Mutating a minibinder against Lactobacillus ClpP

The target is the Clp protease ClpP from Lactobacillus.

Target sequence: MVTIPMNGEVIPSDYADVYDYLGYESINPKAVKQALNEANGSDVELEINSPGGYVDAGSEIYTALKEYPGKVTAKITGQACSAASWIALAADRVEMSPTAQMMIHSCLL

Starting binder sequence: QEIIDEPLRIDASASYITFEKDDNGKLTHEDEDISIELLFKDGILTVTINGEVYLFESPFDLN

Predicted complex (target, then binder):
Amino acid sequence: MVTIPMNGEVIPSDYADVYDYLGYESINPKAVKQALNEANGSDVELEINSPGGYVDAGSEIYTALKEYPGKVTAKITGQACSAASWIALAADRVEMSPTAQMMIHSCLL
Amino acid sequence: QEIIDEPLRIDASASYITFEKDDNGKLTHEDEDISIELLFKDGILTVTINGEVYLFESPFDLN
């Protein structure tokens, strides 16, 4: 089983260098896709602690997880808010650790 | 069914909350105190908590 840490803001892949320079943890589609490719169909556990972030990046990550042939477990270790809550929903199993939070937010009309 | 434009917070307490996805794509958790169902279909997330239904529109283009 492969563990993919998913800490910090969900960002476009092009922003990763800026976030790394500033010392901010982040989640981006390129890094997630690379980790899934290296996992090569093995079961994957996402360890999520994220306030959310950019919708387009979140959508890209969601799609990559849904297309992954192995089993995906999302383990929320702190929070999964906004885009991160949507990303967690791509998983086959979701586990919330004690005191973990999931905050689901949308605007419907 | 009611459309919600405010955040819905689901908090785990002193124990784990675990969801398993079924054959219809629905993530479910049920214990003696609470029943939670999460179904994400056609861009709409349906959250059912103890029979009360909450609808969220995903900002993702997931059709």

Nothing here has been measured; every structure and every effect on binding is a computed prediction.

Trial 1. F56->E + L62->G is made on the starting binder, which is the incumbent, meaning the best design so far. Binder F56 lies against target W86, I104 and H105, and L62 against target Y62. The double mutation is predicted to compromise affinity. E56 still reaches target W86 and I104 and hydrogen-bonds to S106, while G62 makes no lasting contact. The new hydrogen bonds probably cannot repay putting a charge on a greasy surface and removing a leucine, though either mutation could be responsible.

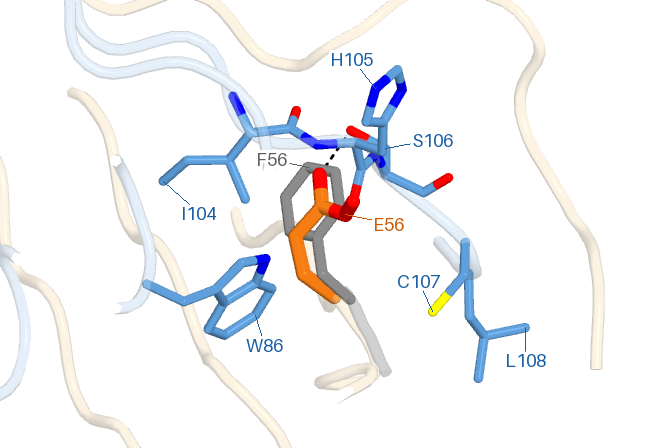
F56->E beside target W86, I104, H105 and S106, with the old side chain gray, the new one orange and target residues blue. These views use one predicted model apiece and draw its polar contacts as dashes; the text goes by what most predictions agree on, which may be fewer bonds.

Trial 2. E20->L + K21->E + E57->K changes three charges. Binder E20 forms a salt bridge with target R93, K21 hydrogen-bonds to the target backbone at L89, A91 and D92, and E57 leans on target L108. Predicted binding strength for this variant seems lower than for the incumbent. L20 touches target R93 without the salt bridge, E21 loses the hydrogen bonds and sits near the negative target D92, and K57 leaves target L108. Poorer polar pairing is the likely cost.

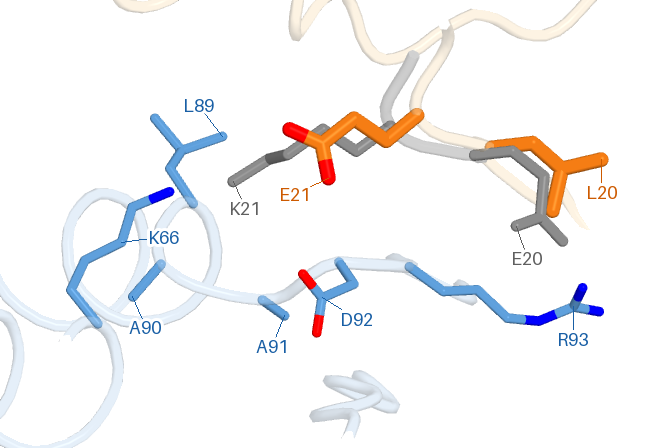
K21->E and E20->L with target K66, L89, A91, D92 and R93.

Trial 3. I10->E + F60->Q swaps two hydrophobic residues for polar ones. Binder I10 rests on target M96, and F60 nestles among the target's helical residues V55, G58, S59, Y62 and W86. Judged against the incumbent, the pair confers greatly diminished predicted binding. No reliable bound structure emerges, so the new contacts are unknown. Glutamate and glutamine are both costly to strip of water, which plausibly makes them poor fits for these mostly nonpolar sites.

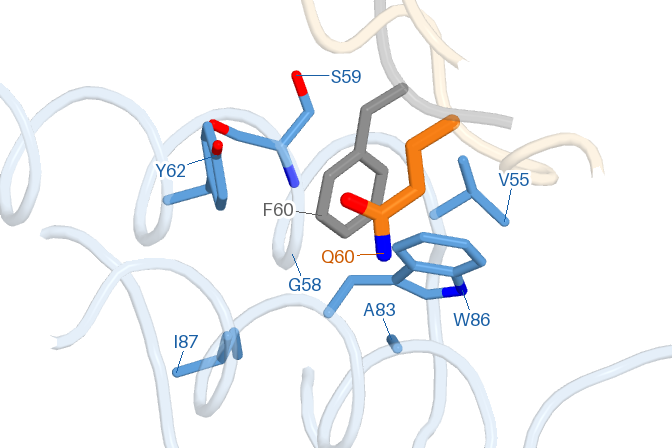
F60->Q among target V55, G58, S59, Y62 and W86.

Trial 4. L8->V + A12->M alters the binder's first strand and the loop after it. L8 pairs its backbone with target I104, while A12 touches target M96 and makes backbone hydrogen bonds to T99 and A100. All told, the variant is predicted to bind more weakly. V8 keeps its pairing, but M12 only grazes the target loop, and binder S13 loses its bond to target T99. Methionine may be too bulky for this close approach, although it is not tested alone.

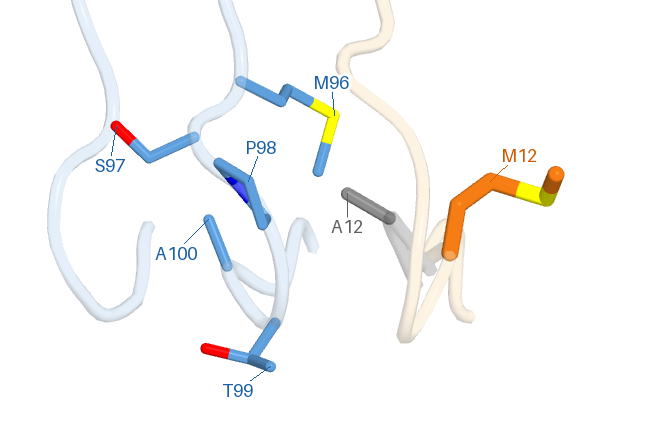
A12->M next to target M96, P98, T99 and A100.

Trial 5. T18->D + F60->L replaces binder T18, which skims target R93, V94 and E95, and the ring that sits by target Y62 and W86. The combination is expected to weaken binding. D18 gains a salt bridge to target R93 but lies near the like-charged E95. L60 reaches the same target residues as the phenylalanine did, yet may fill the space less fully. This trial alone cannot separate the two effects.

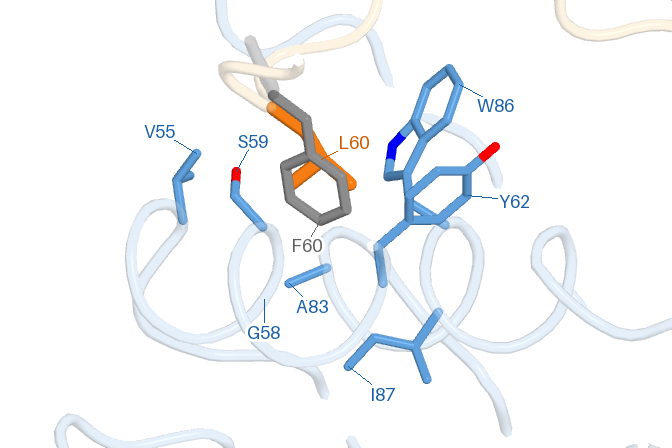
F60->L among target V55, G58, S59, Y62 and W86.

Trial 6. F19->L + L27->I + F60->M keeps all three positions hydrophobic. Binder F19 covers target V94 and M96, L27 also meets V94, and F60 occupies the site between the target's helices. The triple mutation severely compromises predicted affinity. The complex cannot be modelled with confidence, so there are no contacts to explain the drop. A reasonable inference is that size and shape matter in addition to greasiness, since two aromatic rings disappear together.

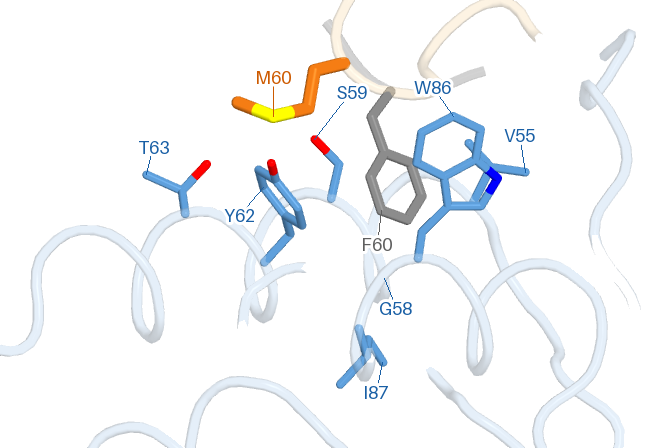
F60->M with target V55, S59, Y62, T63 and W86.

Trial 7. F19->N changes a single residue in the binder's second strand, one that pairs with the backbone of target V94 and lays its ring over V94 and M96. Computed binding strength seems far lower than for the incumbent. The variant has no dependable placement on the target. Asparagine could in principle make the same backbone bond, so the large nonpolar side chain is probably what matters, whether for the interface, the binder's own fold or both.

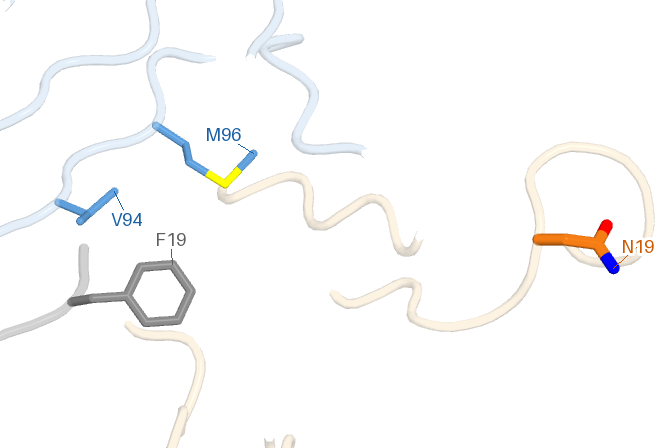
F19->N, overlaid on the earlier design's pose, with target V94 and M96.

Trial 8. L8->F enlarges a binder residue whose contact is a backbone hydrogen bond with target I104. Judged against the incumbent, it confers essentially no change in predicted binding and is not kept. F8 retains that bond without adding any packing of its own, and a few contacts appear elsewhere. The position seems to work through its main chain, which also fits valine preserving the bond in trial 4.

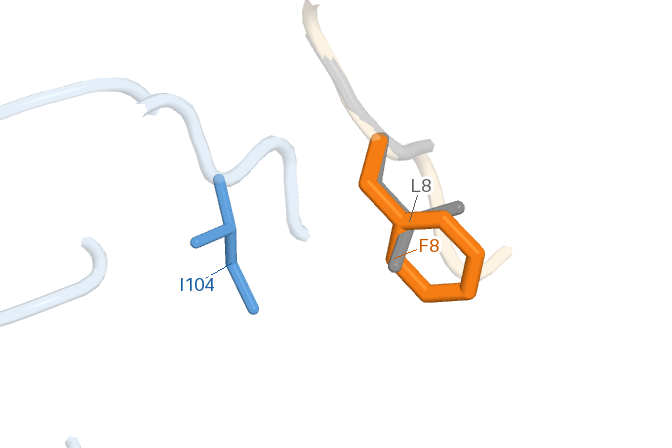
L8->F alongside target I104.

Trial 9. E6->N removes a charge from the binder's N-terminal loop, where E6 only brushes target I104. All told, the variant is modelled to bind about as well, and the starting design remains the incumbent. N6 has no persistent partner on the target. A residue this peripheral presumably has little to give or lose.

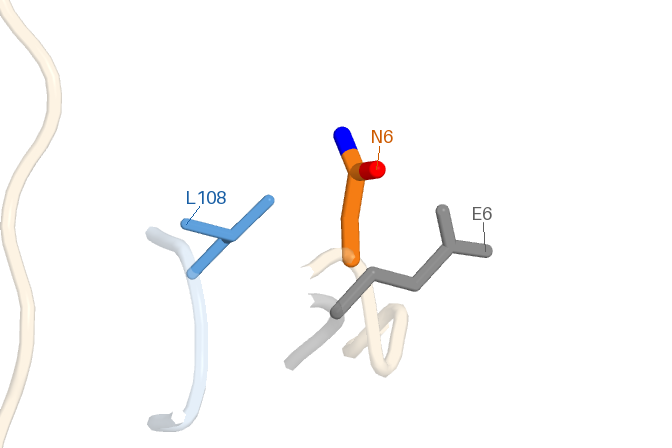
E6->N shown with target L108.

Trial 10. A14->G takes the methyl group off a binder loop residue that makes only glancing contact with target P98. The mutation is expected to improve binding, and the variant becomes the incumbent. G14 now forms a backbone hydrogen bond with target P98, and binder S13 moves its own bond from target T99 to P98. Glycine allows backbone angles that alanine disfavors, which probably lets the two loops settle together.

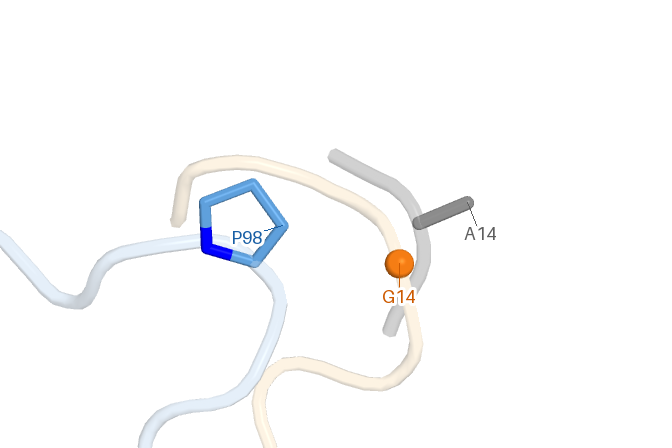
A14->G beside target P98.

Trial 11. Y16->T + I17->L sits at the entry to the binder's second strand. Y16 lies over target S97 and P98, and I17 meets target M96 through both packing and backbone pairing. The double mutation boosts predicted affinity and is carried forward with G14. T16 contacts target E95 instead, L17 preserves both interactions with M96, and binder L38 now reaches target L89. Threonine's liking for extended backbones may tidy the strand pairing, but the credit belongs to the pair.

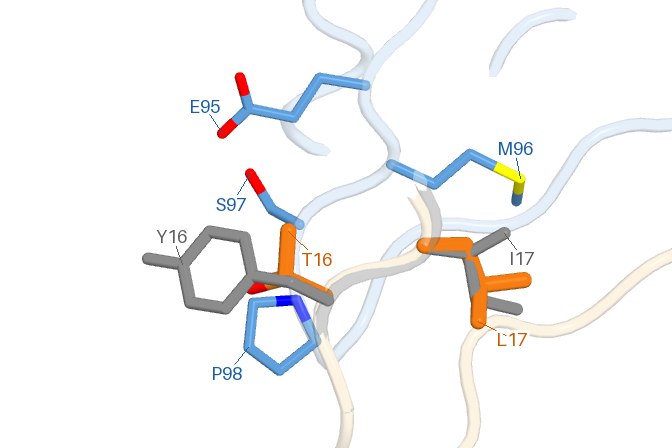
Y16->T and I17->L with target E95, M96, S97 and P98.

Trial 12. I10->E + L27->M + L45->I involves three binder strands. I10 contacts target M96, L27 contacts target V94, and L45 sits against target W86, L89 and I104. Predicted binding strength seems much lower than for the incumbent. There is no trustworthy complex to inspect. I10->E also features in the large loss of trial 3, so a charge in this hydrophobic layer is the natural suspect, although other mutations accompany it both times.

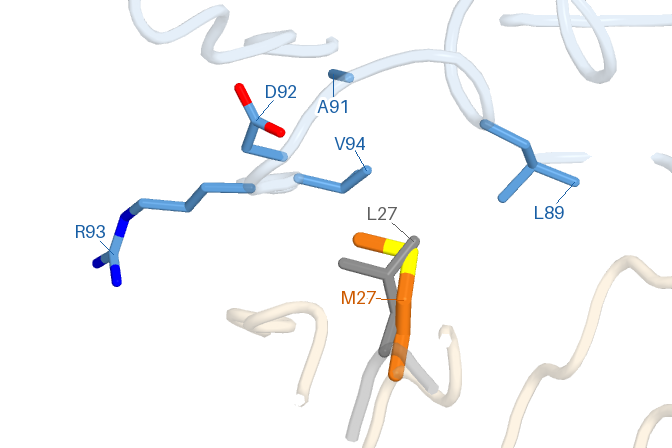
L27->M near target L89, A91, D92, R93 and V94.

Trial 13. F40->Y adds a hydroxyl to a ring in the binder's fourth strand that touches target Y62, W86 and L89. Judged against the incumbent, it confers no real change in computed binding and is not adopted. Y40 stays against target Y62 and W86 but lets go of L89. The contact with the two aromatics is likely the useful part, and either ring can supply it.

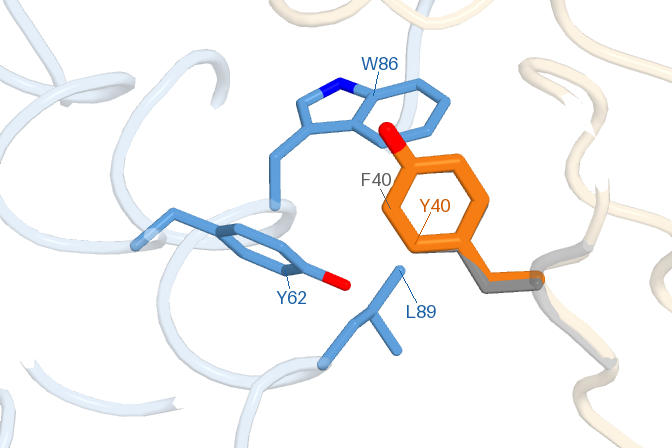
F40->Y with target Y62, W86 and L89.

Trial 14. T18->D now comes on its own, at a binder position in light contact with target R93, V94 and E95. All told, the variant is predicted to bind much as before, so threonine stays. D18 makes a salt bridge with target R93, while binder R9 loses a hydrogen bond to target Q101. Surface salt bridges often gain little over contact with water, which may apply here. The result also points to F60->L as the liability in trial 5, though the background has since changed.

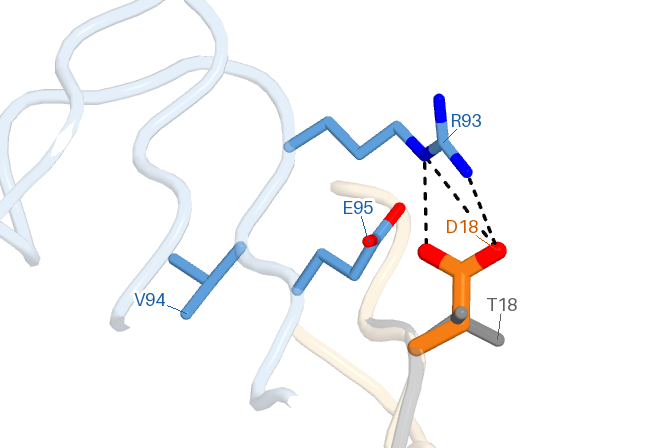
T18->D opposite target R93, V94 and E95.

Trial 15. A12->L + T16->N + E20->W runs along the binder's second strand and the loop before it. A12 touches target P98 and bonds to the A100 backbone, T16 rests on target E95, and E20 pairs with the charge of target R93. The set is expected to weaken binding sharply. L12 loses the backbone bond, N16 shifts to target P98, and W20 lies on R93 with no salt bridge. Binder I10 and F19 also come off target M96. Echoing trials 2 and 4, this suggests that position 12 should be small and position 20 acidic, without isolating either.

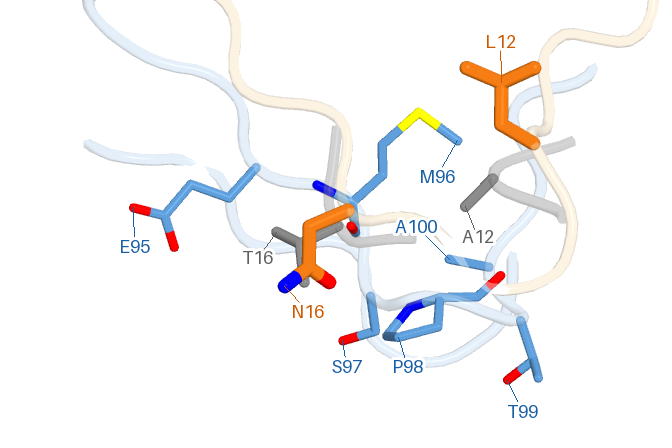
T16->N and A12->L along target residues E95 to A100.

Trial 16. I3->L exchanges isomers near the binder's N-terminus, where I3 scarcely reaches target S106. The mutation is predicted to leave affinity about where it is, and the incumbent stands. L3 finds no regular contact with the target. As with position 6, this part of the tail appears to contribute little.

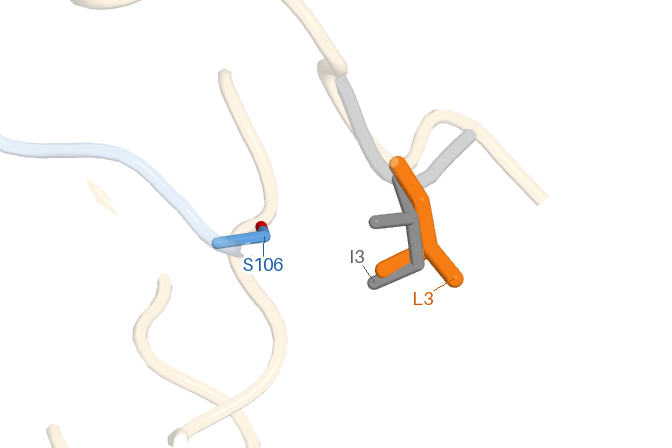
I3->L shown with target S106.

Trial 17. R9->W + D11->P + P59->S alters the binder's first strand and its C-terminal loop. R9 hydrogen-bonds to target Q101 and lies on M103, D11 is in faint contact with target M96, A100 and Q101, and P59 sits against target V55, W86 and C107. Predicted binding strength seems higher than for the incumbent, and all three mutations are kept. W9 spreads over target C81, Q101 and M103, while P11 remains marginal. Binder S59 hydrogen-bonds to the target backbone at C107 and L109 and touches L108, and binder E57 also pairs with C107. The broad indole and the extra backbone pairing are both plausible causes, and proline might stiffen the chain, but their shares are unknown.

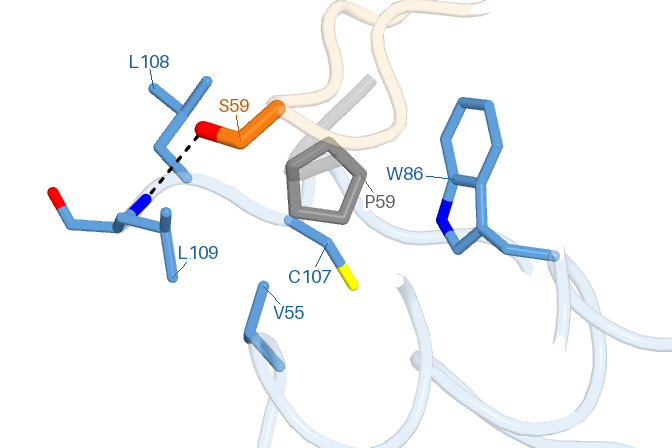
P59->S with target V55, W86, C107, L108 and L109.

The best design overall is the one from trial 17. It carries R9->W + D11->P + A14->G + Y16->T + I17->L + P59->S and is predicted to bind far better than the start, with a confidently modelled interface.

Final binder sequence: QEIIDEPLWIPASGSTLTFEKDDNGKLTHEDEDISIELLFKDGILTVTINGEVYLFESSFDLN

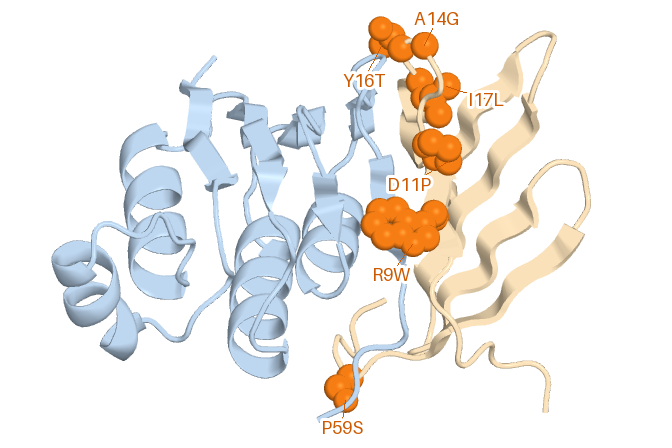
The final complex, with the target pale blue, the binder pale orange and side chains that differ from the start as orange spheres.

For this target, the predictions favor a binder that pairs with exposed backbone. Binder positions 8 and 10 pair with target I104 and M102, positions 17, 19 and 21 with target M96, V94 and D92, and positions 57 and 59 with target C107. The loop facing target P98 to A100 does best with small residues: glycine at 14 and probably alanine at 12.

They also favor well-fitted hydrophobic side chains around that pairing. The clearest case is binder F19 over target V94 and M96. Binder F60 appears to suit the helical site by target Y62 and W86, supported by L45, F56 and either phenylalanine or tyrosine at 40. Among polar residues, binder E20 and K21 look worth keeping for target R93 and the nearby backbone. Binder T16 with L17, and W9 with P11 and S59, are favored as groups.

The changes to avoid, mostly judged from combined mutations, are polar or charged residues at binder positions 10, 19, 56 and 60, aliphatic substitutes for the rings at 19 and 60, bulk at 12, and removing or reversing the charges at 20 and 21. The substitutions tried alone at 3, 6, 8 and 18 make little predicted difference, even when one adds a salt bridge.